Designing a nanobody against the toxin RelE

The target is RelE, the toxin of a bacterial toxin-antitoxin module. Its site here combines an exposed strand near the N-terminus with the neighbouring helices.

Target sequence: MYRIEYGKQAIKALRKMPKNMRHRIMEKVNTLASAPFYAANVKKLSGSENVYRLRVADWRIVYIVEDDRLLISIVKIDARGGVYK

Starting nanobody: EVQLVESGGGLVEAGGSLRLSCVASGLASSLKSMAWFRQVPGQEREFVSHILPDVDFRYYADSVKGRFTISRDNAKNAMYLQMNELKPDDTAVYYCAADRKPVMFYSVNDNAEFWGQGTQVTVSS

This is the structural model for those sequences.
Amino acid sequence: MYRIEYGKQAIKALRKMPKNMRHRIMEKVNTLASAPFYAANVKKLSGSENVYRLRVADWRIVYIVEDDRLLISIVKIDARGGVYK
Amino acid sequence: EVQLVESGGGLVEAGGSLRLSCVASGLASSLKSMAWFRQVPGQEREFVSHILPDVDFRYYADSVKGRFTISRDNAKNAMYLQMNELKPDDTAVYYCAADRKPVMFYSVNDNAEFWGQGTQVTVSS
């Protein structure tokens, strides 16, 4: 299983969003620990070898997988269209 | 240096309750994630519950969901595990774990920075 670490931007975004969406996102992110590459709503981002995006409702979670360290780094969490200002 | 000390374990009858405490000393204000694990001798360590206080996120293993509640008291540098409706299967040594990074503790493969010494919980039938 992979270790999951949240970056500073991701923590700030999680603090600003409604609590129910925060918990939904974090529970979905937790499922990446056993299946970071092929989970539902995951895409590999072009232009990088190890960067992926998870979609949860209108939110996008960008993460890096360092397979040699069994590490997932959550680097960016954004709402599509600026839903949460 | 951060040190974690568990307390509150003991013997309790099935259906009863216990409250475990984990007190952190040293640079405890720098801890961003904390968790409870448990282990029965001869078995792998099992995840119990996890808290990321900065985002008010709590997570529980299915086996304890609805019966256990994790919480944190920043003023006392303490984390608690309230254990209700205890069952004989809850008998184990309970360990506190913590990390200075906002990480998800998940399984026996988690590499927490700091671990406590453990406290025994025994649930009699």

Numbering runs sequentially along each chain and follows no antibody scheme. All structures and binding effects are computed, and none is tested in the laboratory.

The binder's CDR2 loop faces mainly the target's helices, while CDR3 runs along the strand at R3 to Y6. Replacements are always in the binder. Each design is built on and compared with the running best, initially the starting nanobody.

Design 1. L52R and V55I alter CDR2. L52 rests against target Y6, while V55 sits among I11, L14 and M26 and forms a backbone hydrogen bond with R22. Does this variant lose affinity for the target? Result: Yes, predicted affinity falls sharply, and the model cannot place the binder reliably. A charge or extra bulk may fit poorly on this hydrophobic surface.

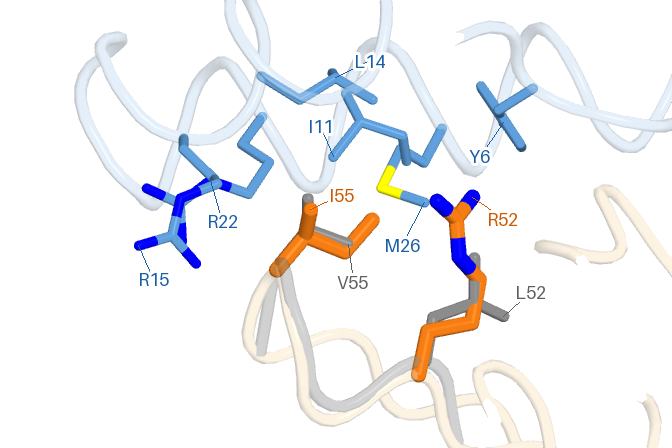
V55I and L52R overlaid on the earlier pose near Y6, I11, L14 and M26, with old side chains gray, new ones orange and target residues blue. Here and below, any dashes link polar atoms that lie close in one sampled model; some don't hold up in repeat predictions, and the text doesn't count them.

Design 2. D99G and Y106V alter CDR3. D99 forms a salt bridge with target R3, and Y106 lies against M1, N30 and A33. What do they do to the strength of the complex? Result: Nothing notable is predicted, and the running best stays. G99 has no steady contact, V106 only grazes A33, and binder M104 and N111 also lose contacts. These losses leave the unchanged outcome unexplained.

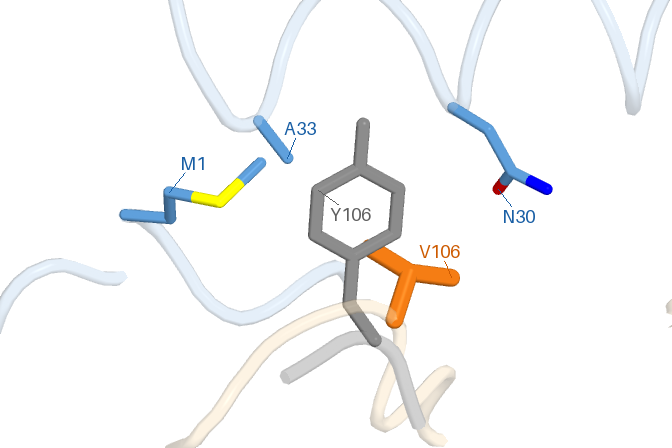
Y106V beside target M1, N30 and A33.

Design 3. D54N and K101G each remove a charge. D54 in CDR2 has a backbone hydrogen bond with target R15, and K101 in CDR3 forms a salt bridge with E5. Would they hurt the binder's grip? Result: Yes, modelled binding is far weaker, with no dependable pose. Losing lysine's pairing with E5 is one plausible cause.

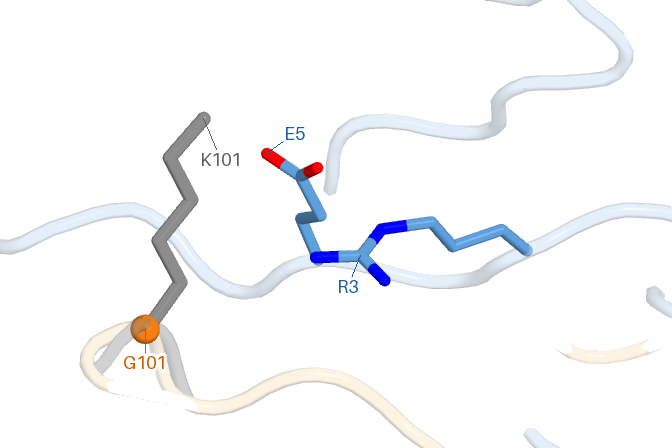
K101G overlaid on the earlier pose near target R3 and E5.

Design 4. L52F, V103F and Y106W enlarge side chains. L52 touches target Y6, V103 lies across R3 and E5, and Y106 meets M1, N30 and A33. Would you expect the hold to loosen? Result: Yes, the computed hold loosens greatly, and placement is uncertain. The larger rings may crowd the interface.

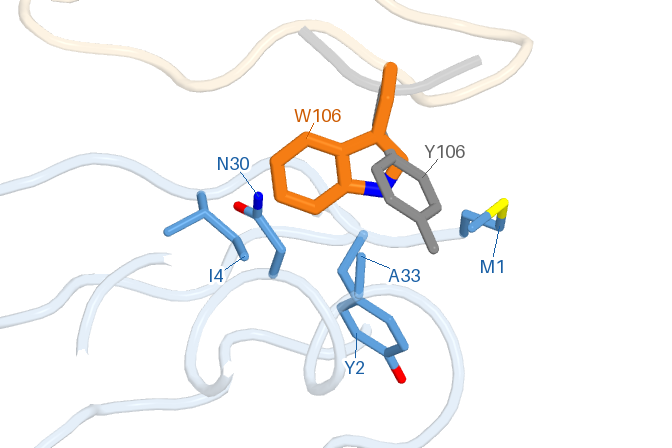
Y106W near target M1, I4, N30 and A33.

Design 5. L52F returns with D54G and P102T. L52 contacts target Y6, and D54 bonds to R15. P102 in CDR3 touches Y6 and I11 and pairs its backbone with that of Y6. Is affinity lost? Result: Yes, predicted affinity drops, and no trustworthy pose emerges. L52F now appears in both this setback and the last, though never alone.

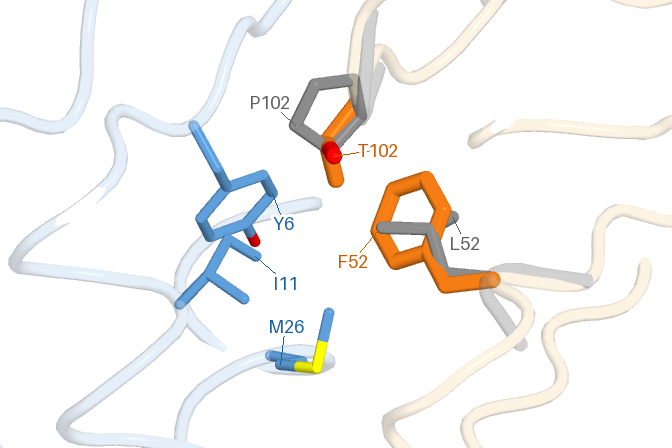
P102T and L52F near target Y6, I11 and M26.

Design 6. D56Q, Y59N and D99Q span both loops. D56 forms a salt bridge with target K19 and a backbone hydrogen bond with H23, Y59 brushes N30, and D99 pairs with R3. What happens to the strength of the complex? Result: It is predicted to weaken greatly, and the pose is unresolved. Design 2 tolerates losing D99's charge, so suspicion leans toward positions 56 and 59.

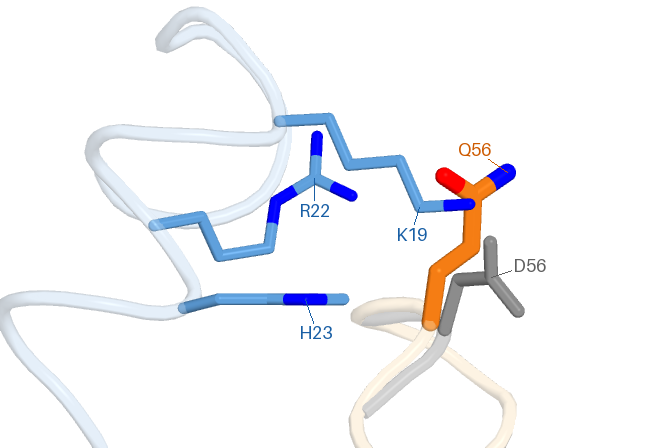
D56Q overlaid on the earlier pose near target K19, R22 and H23.

Design 7. D54Y, F57H and Y59I all fall in CDR2. D54 bonds to target R15, F57 covers H23, M26 and E27, and Y59 skims N30. Would the grip suffer? Result: Yes, computed binding is much weaker, without a credible pose. Smaller, more polar histidine may cover the helix poorly, although either other replacement could be responsible.

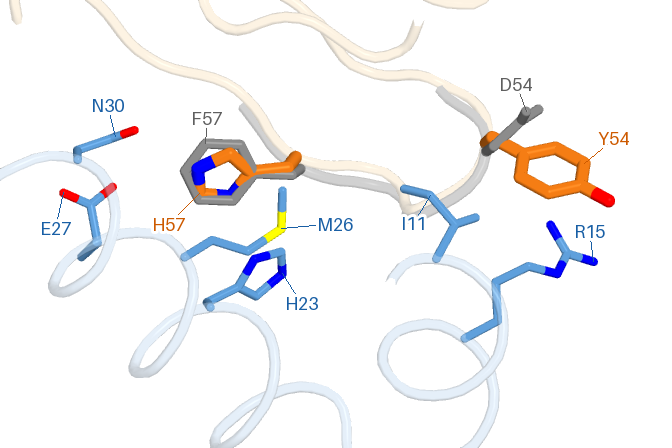
F57H and D54Y near target I11, R15, H23, M26 and E27.

Design 8. L52I, V55N and F57G change hydrophobic CDR2 residues. L52 meets target Y6, V55 nestles among I11, L14 and M26, and F57 spans H23, M26 and E27. Would you expect a looser hold? Result: Yes, far looser in the model, which finds no reliable placement. Polar asparagine and the missing ring probably strip away the hydrophobic cover around M26.

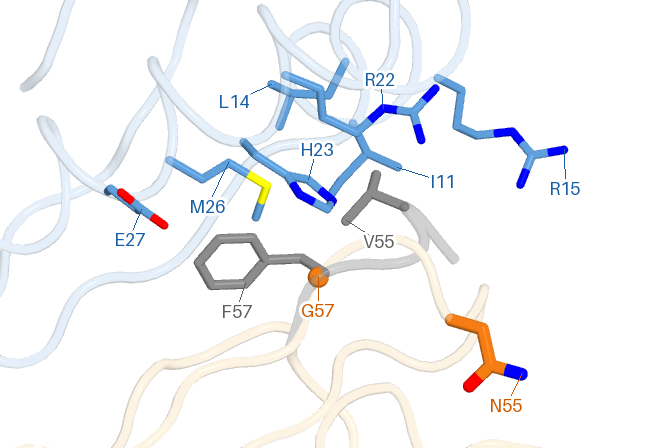
V55N and F57G overlaid on the earlier pose near target I11, L14, H23 and M26.

Design 9. D54E lengthens the residue that bonds to target R15, and S107G trims a CDR3 residue that grazes M1. Does the variant lose affinity? Result: No, it gains predicted affinity and becomes the running best, carrying both replacements forward. E54 keeps the backbone hydrogen bond and also reaches I11, while G107 still just brushes M1. The extra reach may explain the gain.

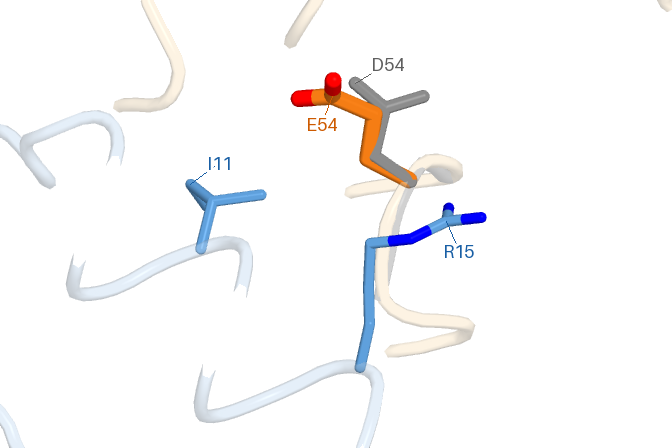
D54E beside target I11 and R15.

Design 10. P102A and N111K alter CDR3. P102 touches target Y6 and I11, and N111 lies against R3 with a backbone hydrogen bond. What do they do to the complex? Result: Its predicted strength hardly changes, and neither is kept. A102 retains I11 and the backbone pairing with Y6, and K111 retains the bond to R3. These backbone bonds may matter more than the side-chain packing lost on Y6 and R3.

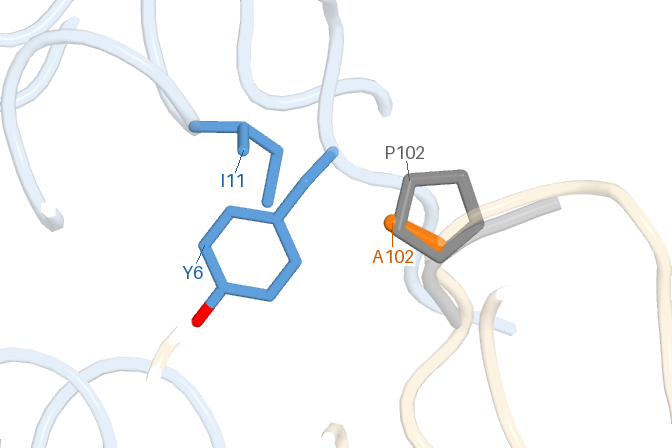
P102A beside target Y6 and I11.

Design 11. F57Y, P102A and M104T come together. F57 covers target H23, M26 and E27, and P102 meets Y6 and I11. M104 in CDR3 touches I4, Y6 and N30 and pairs its backbone with I4. Would they hurt the grip? Result: No, the modelled grip improves, and all enter the running best. Y57 trades contact with E27 for a hydrogen bond to N30, while A102 and T104 lose packing but keep their backbone pairing. Tyrosine's hydroxyl is a plausible contributor, though it is not tested alone.

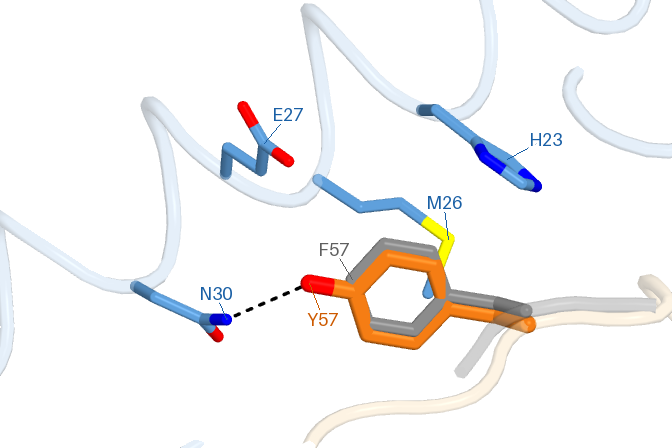
F57Y beside target H23, M26, E27 and N30.

Design 12. Y57F, K101R and N111D follow. Y57 touches target H23 and M26 and bonds to N30, K101 now leans on E5, and N111 grazes R3. Would you expect the hold to loosen? Result: Yes, it is predicted to loosen, so the running best stays. F57 meets E27 but loses H23 and N30, and R101 brings positive charge close to R3. The lost bond and the repulsion may outweigh D111's new salt bridge with R3.

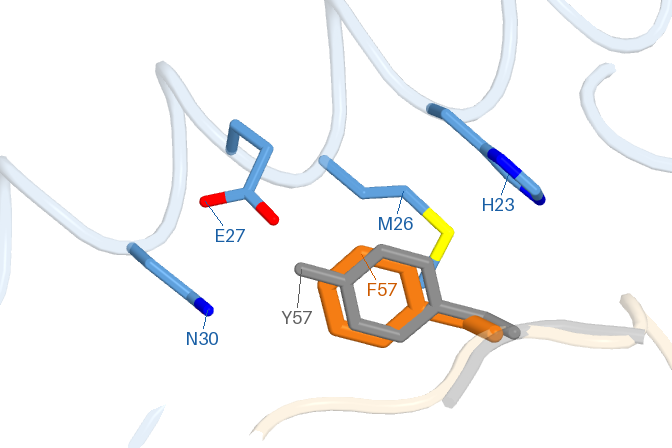
Y57F beside target H23, M26, E27 and N30.

Design 13. E54M and A102F replace residues that both touch target I11, with A102 also backbone-paired to Y6. Is affinity lost? Result: No, predicted affinity is preserved, and the running best stays. M54 contacts I11 and R15, with a backbone bond to the latter, and F102 adds packing against Y6. Position 54 apparently can do without a charge, and the added contacts bring no net benefit.

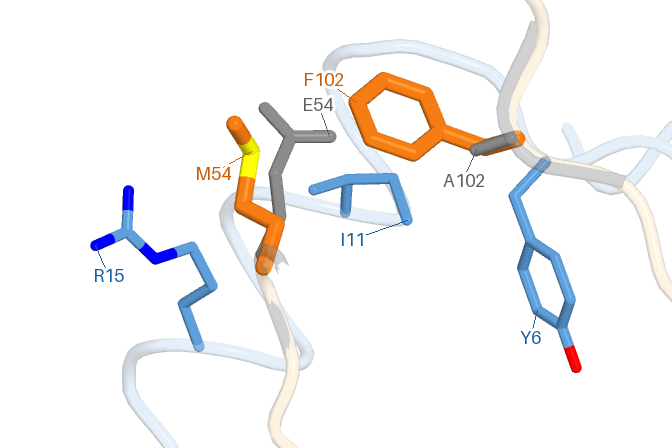
A102F and E54M near target Y6, I11 and R15.

Design 14. L52V shortens a residue that now only skims target M26, and T104S shortens one backbone-paired with I4. What happens to the strength of the complex? Result: Little changes in the prediction, and neither is kept. V52 still skims M26, while S104 keeps the pairing, touches I4 and hydrogen-bonds to N30. Binder E54 also gains a salt bridge with R15. The contacts do not explain why no gain follows.

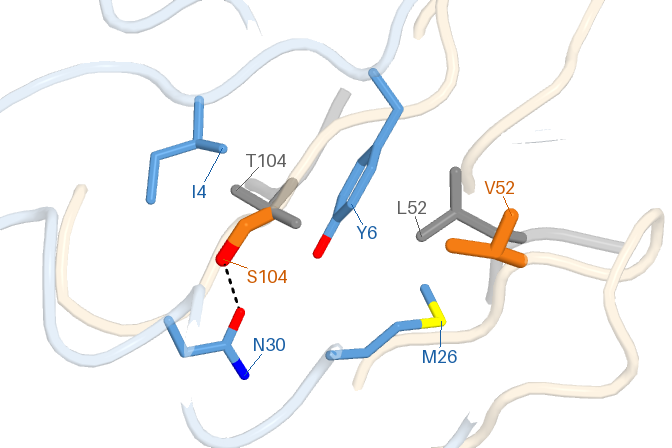
T104S and L52V near target I4, Y6, M26 and N30.

Design 15. L52I and N111R replace residues in light contact with target M26 and R3, respectively. Would the grip suffer? Result: No, the computed grip improves, and both join the running best. I52 remains marginal, but R111 lies along R3, forms a backbone hydrogen bond with it and bonds to the backbone of R69 and L70. Binder E54 also gains a salt bridge with R15. Either set of new contacts could contribute.

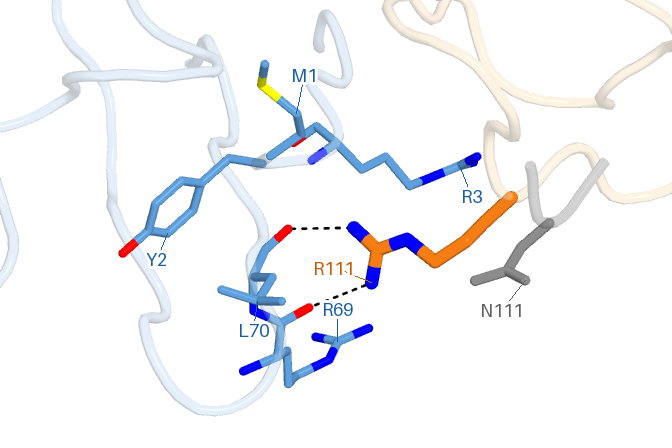
N111R near target R3, R69 and L70.

Design 16. P53L in CDR2 and G107T in CDR3 replace residues with no steady target contact. R111K replaces the arginine that reaches target R3, R69 and L70. Would you expect a looser hold? Result: No, the predicted hold tightens, and all are kept. L53 has no steady contact, T107 brushes M1, and K111 retains only the backbone bond to R3. Elsewhere, binder I52, V55 and Y59 settle against M26, R22 and N30, respectively, while D56 loses its salt bridge with K19. The replacements' own contacts do not explain the gain, which may reflect a shift in the loops.

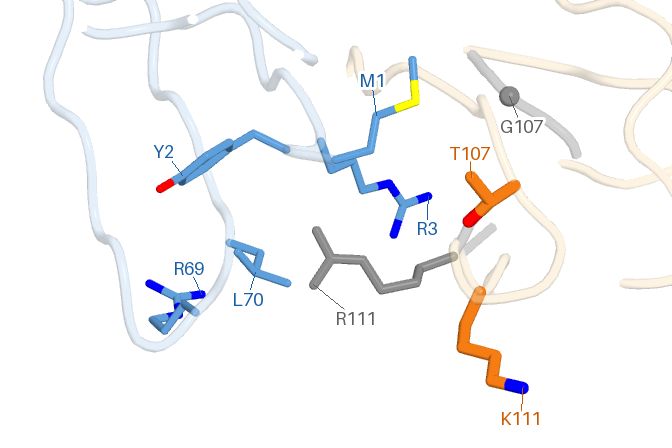
R111K and G107T near target M1, R3, R69 and L70.

Design 16 is the best overall, with a confidently modelled interface and far better predicted binding than the start. It carries L52I, P53L, D54E, F57Y, P102A, M104T, S107T and N111K.

Final nanobody: EVQLVESGGGLVEAGGSLRLSCVASGLASSLKSMAWFRQVPGQEREFVSHIILEVDYRYYADSVKGRFTISRDNAKNAMYLQMNELKPDDTAVYYCAADRKAVTFYTVNDKAEFWGQGTQVTVSS

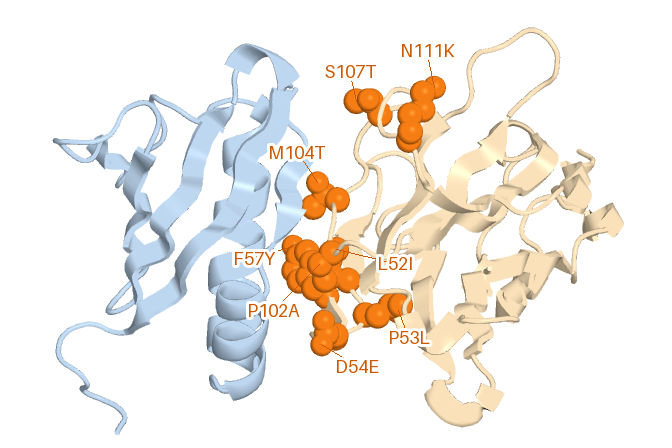
The whole final complex, with the target pale blue, the binder pale orange and side chains that differ from the start as orange spheres.

What does RelE want from a binder? Since replacements always come in groups, preferences at single positions are inferences. On the helices, the predictions favor valine at binder position 55, against target I11, L14 and M26, and tyrosine at 57, covering H23 and M26 and bonding to N30. They favor a modest aliphatic side chain at 52 and a long, flexible one at 54 that reaches I11 and R15.

Along the strand, the predictions favor backbone pairing from binder 102 and 104 to target Y6 and I4. Position 102 accepts proline, alanine or phenylalanine, and a small hydroxyl-bearing residue suffices at 104. The best design also keeps K101 and V103 against target E5, Y106 near N30 and A33, and a backbone bond from K111 to R3.

The predictions argue against combinations that put charge or a ring at 52, alter V55, strip the ring from 57, replace K101, or enlarge 103 and 106 together. An added salt bridge alone does not guarantee better predicted binding.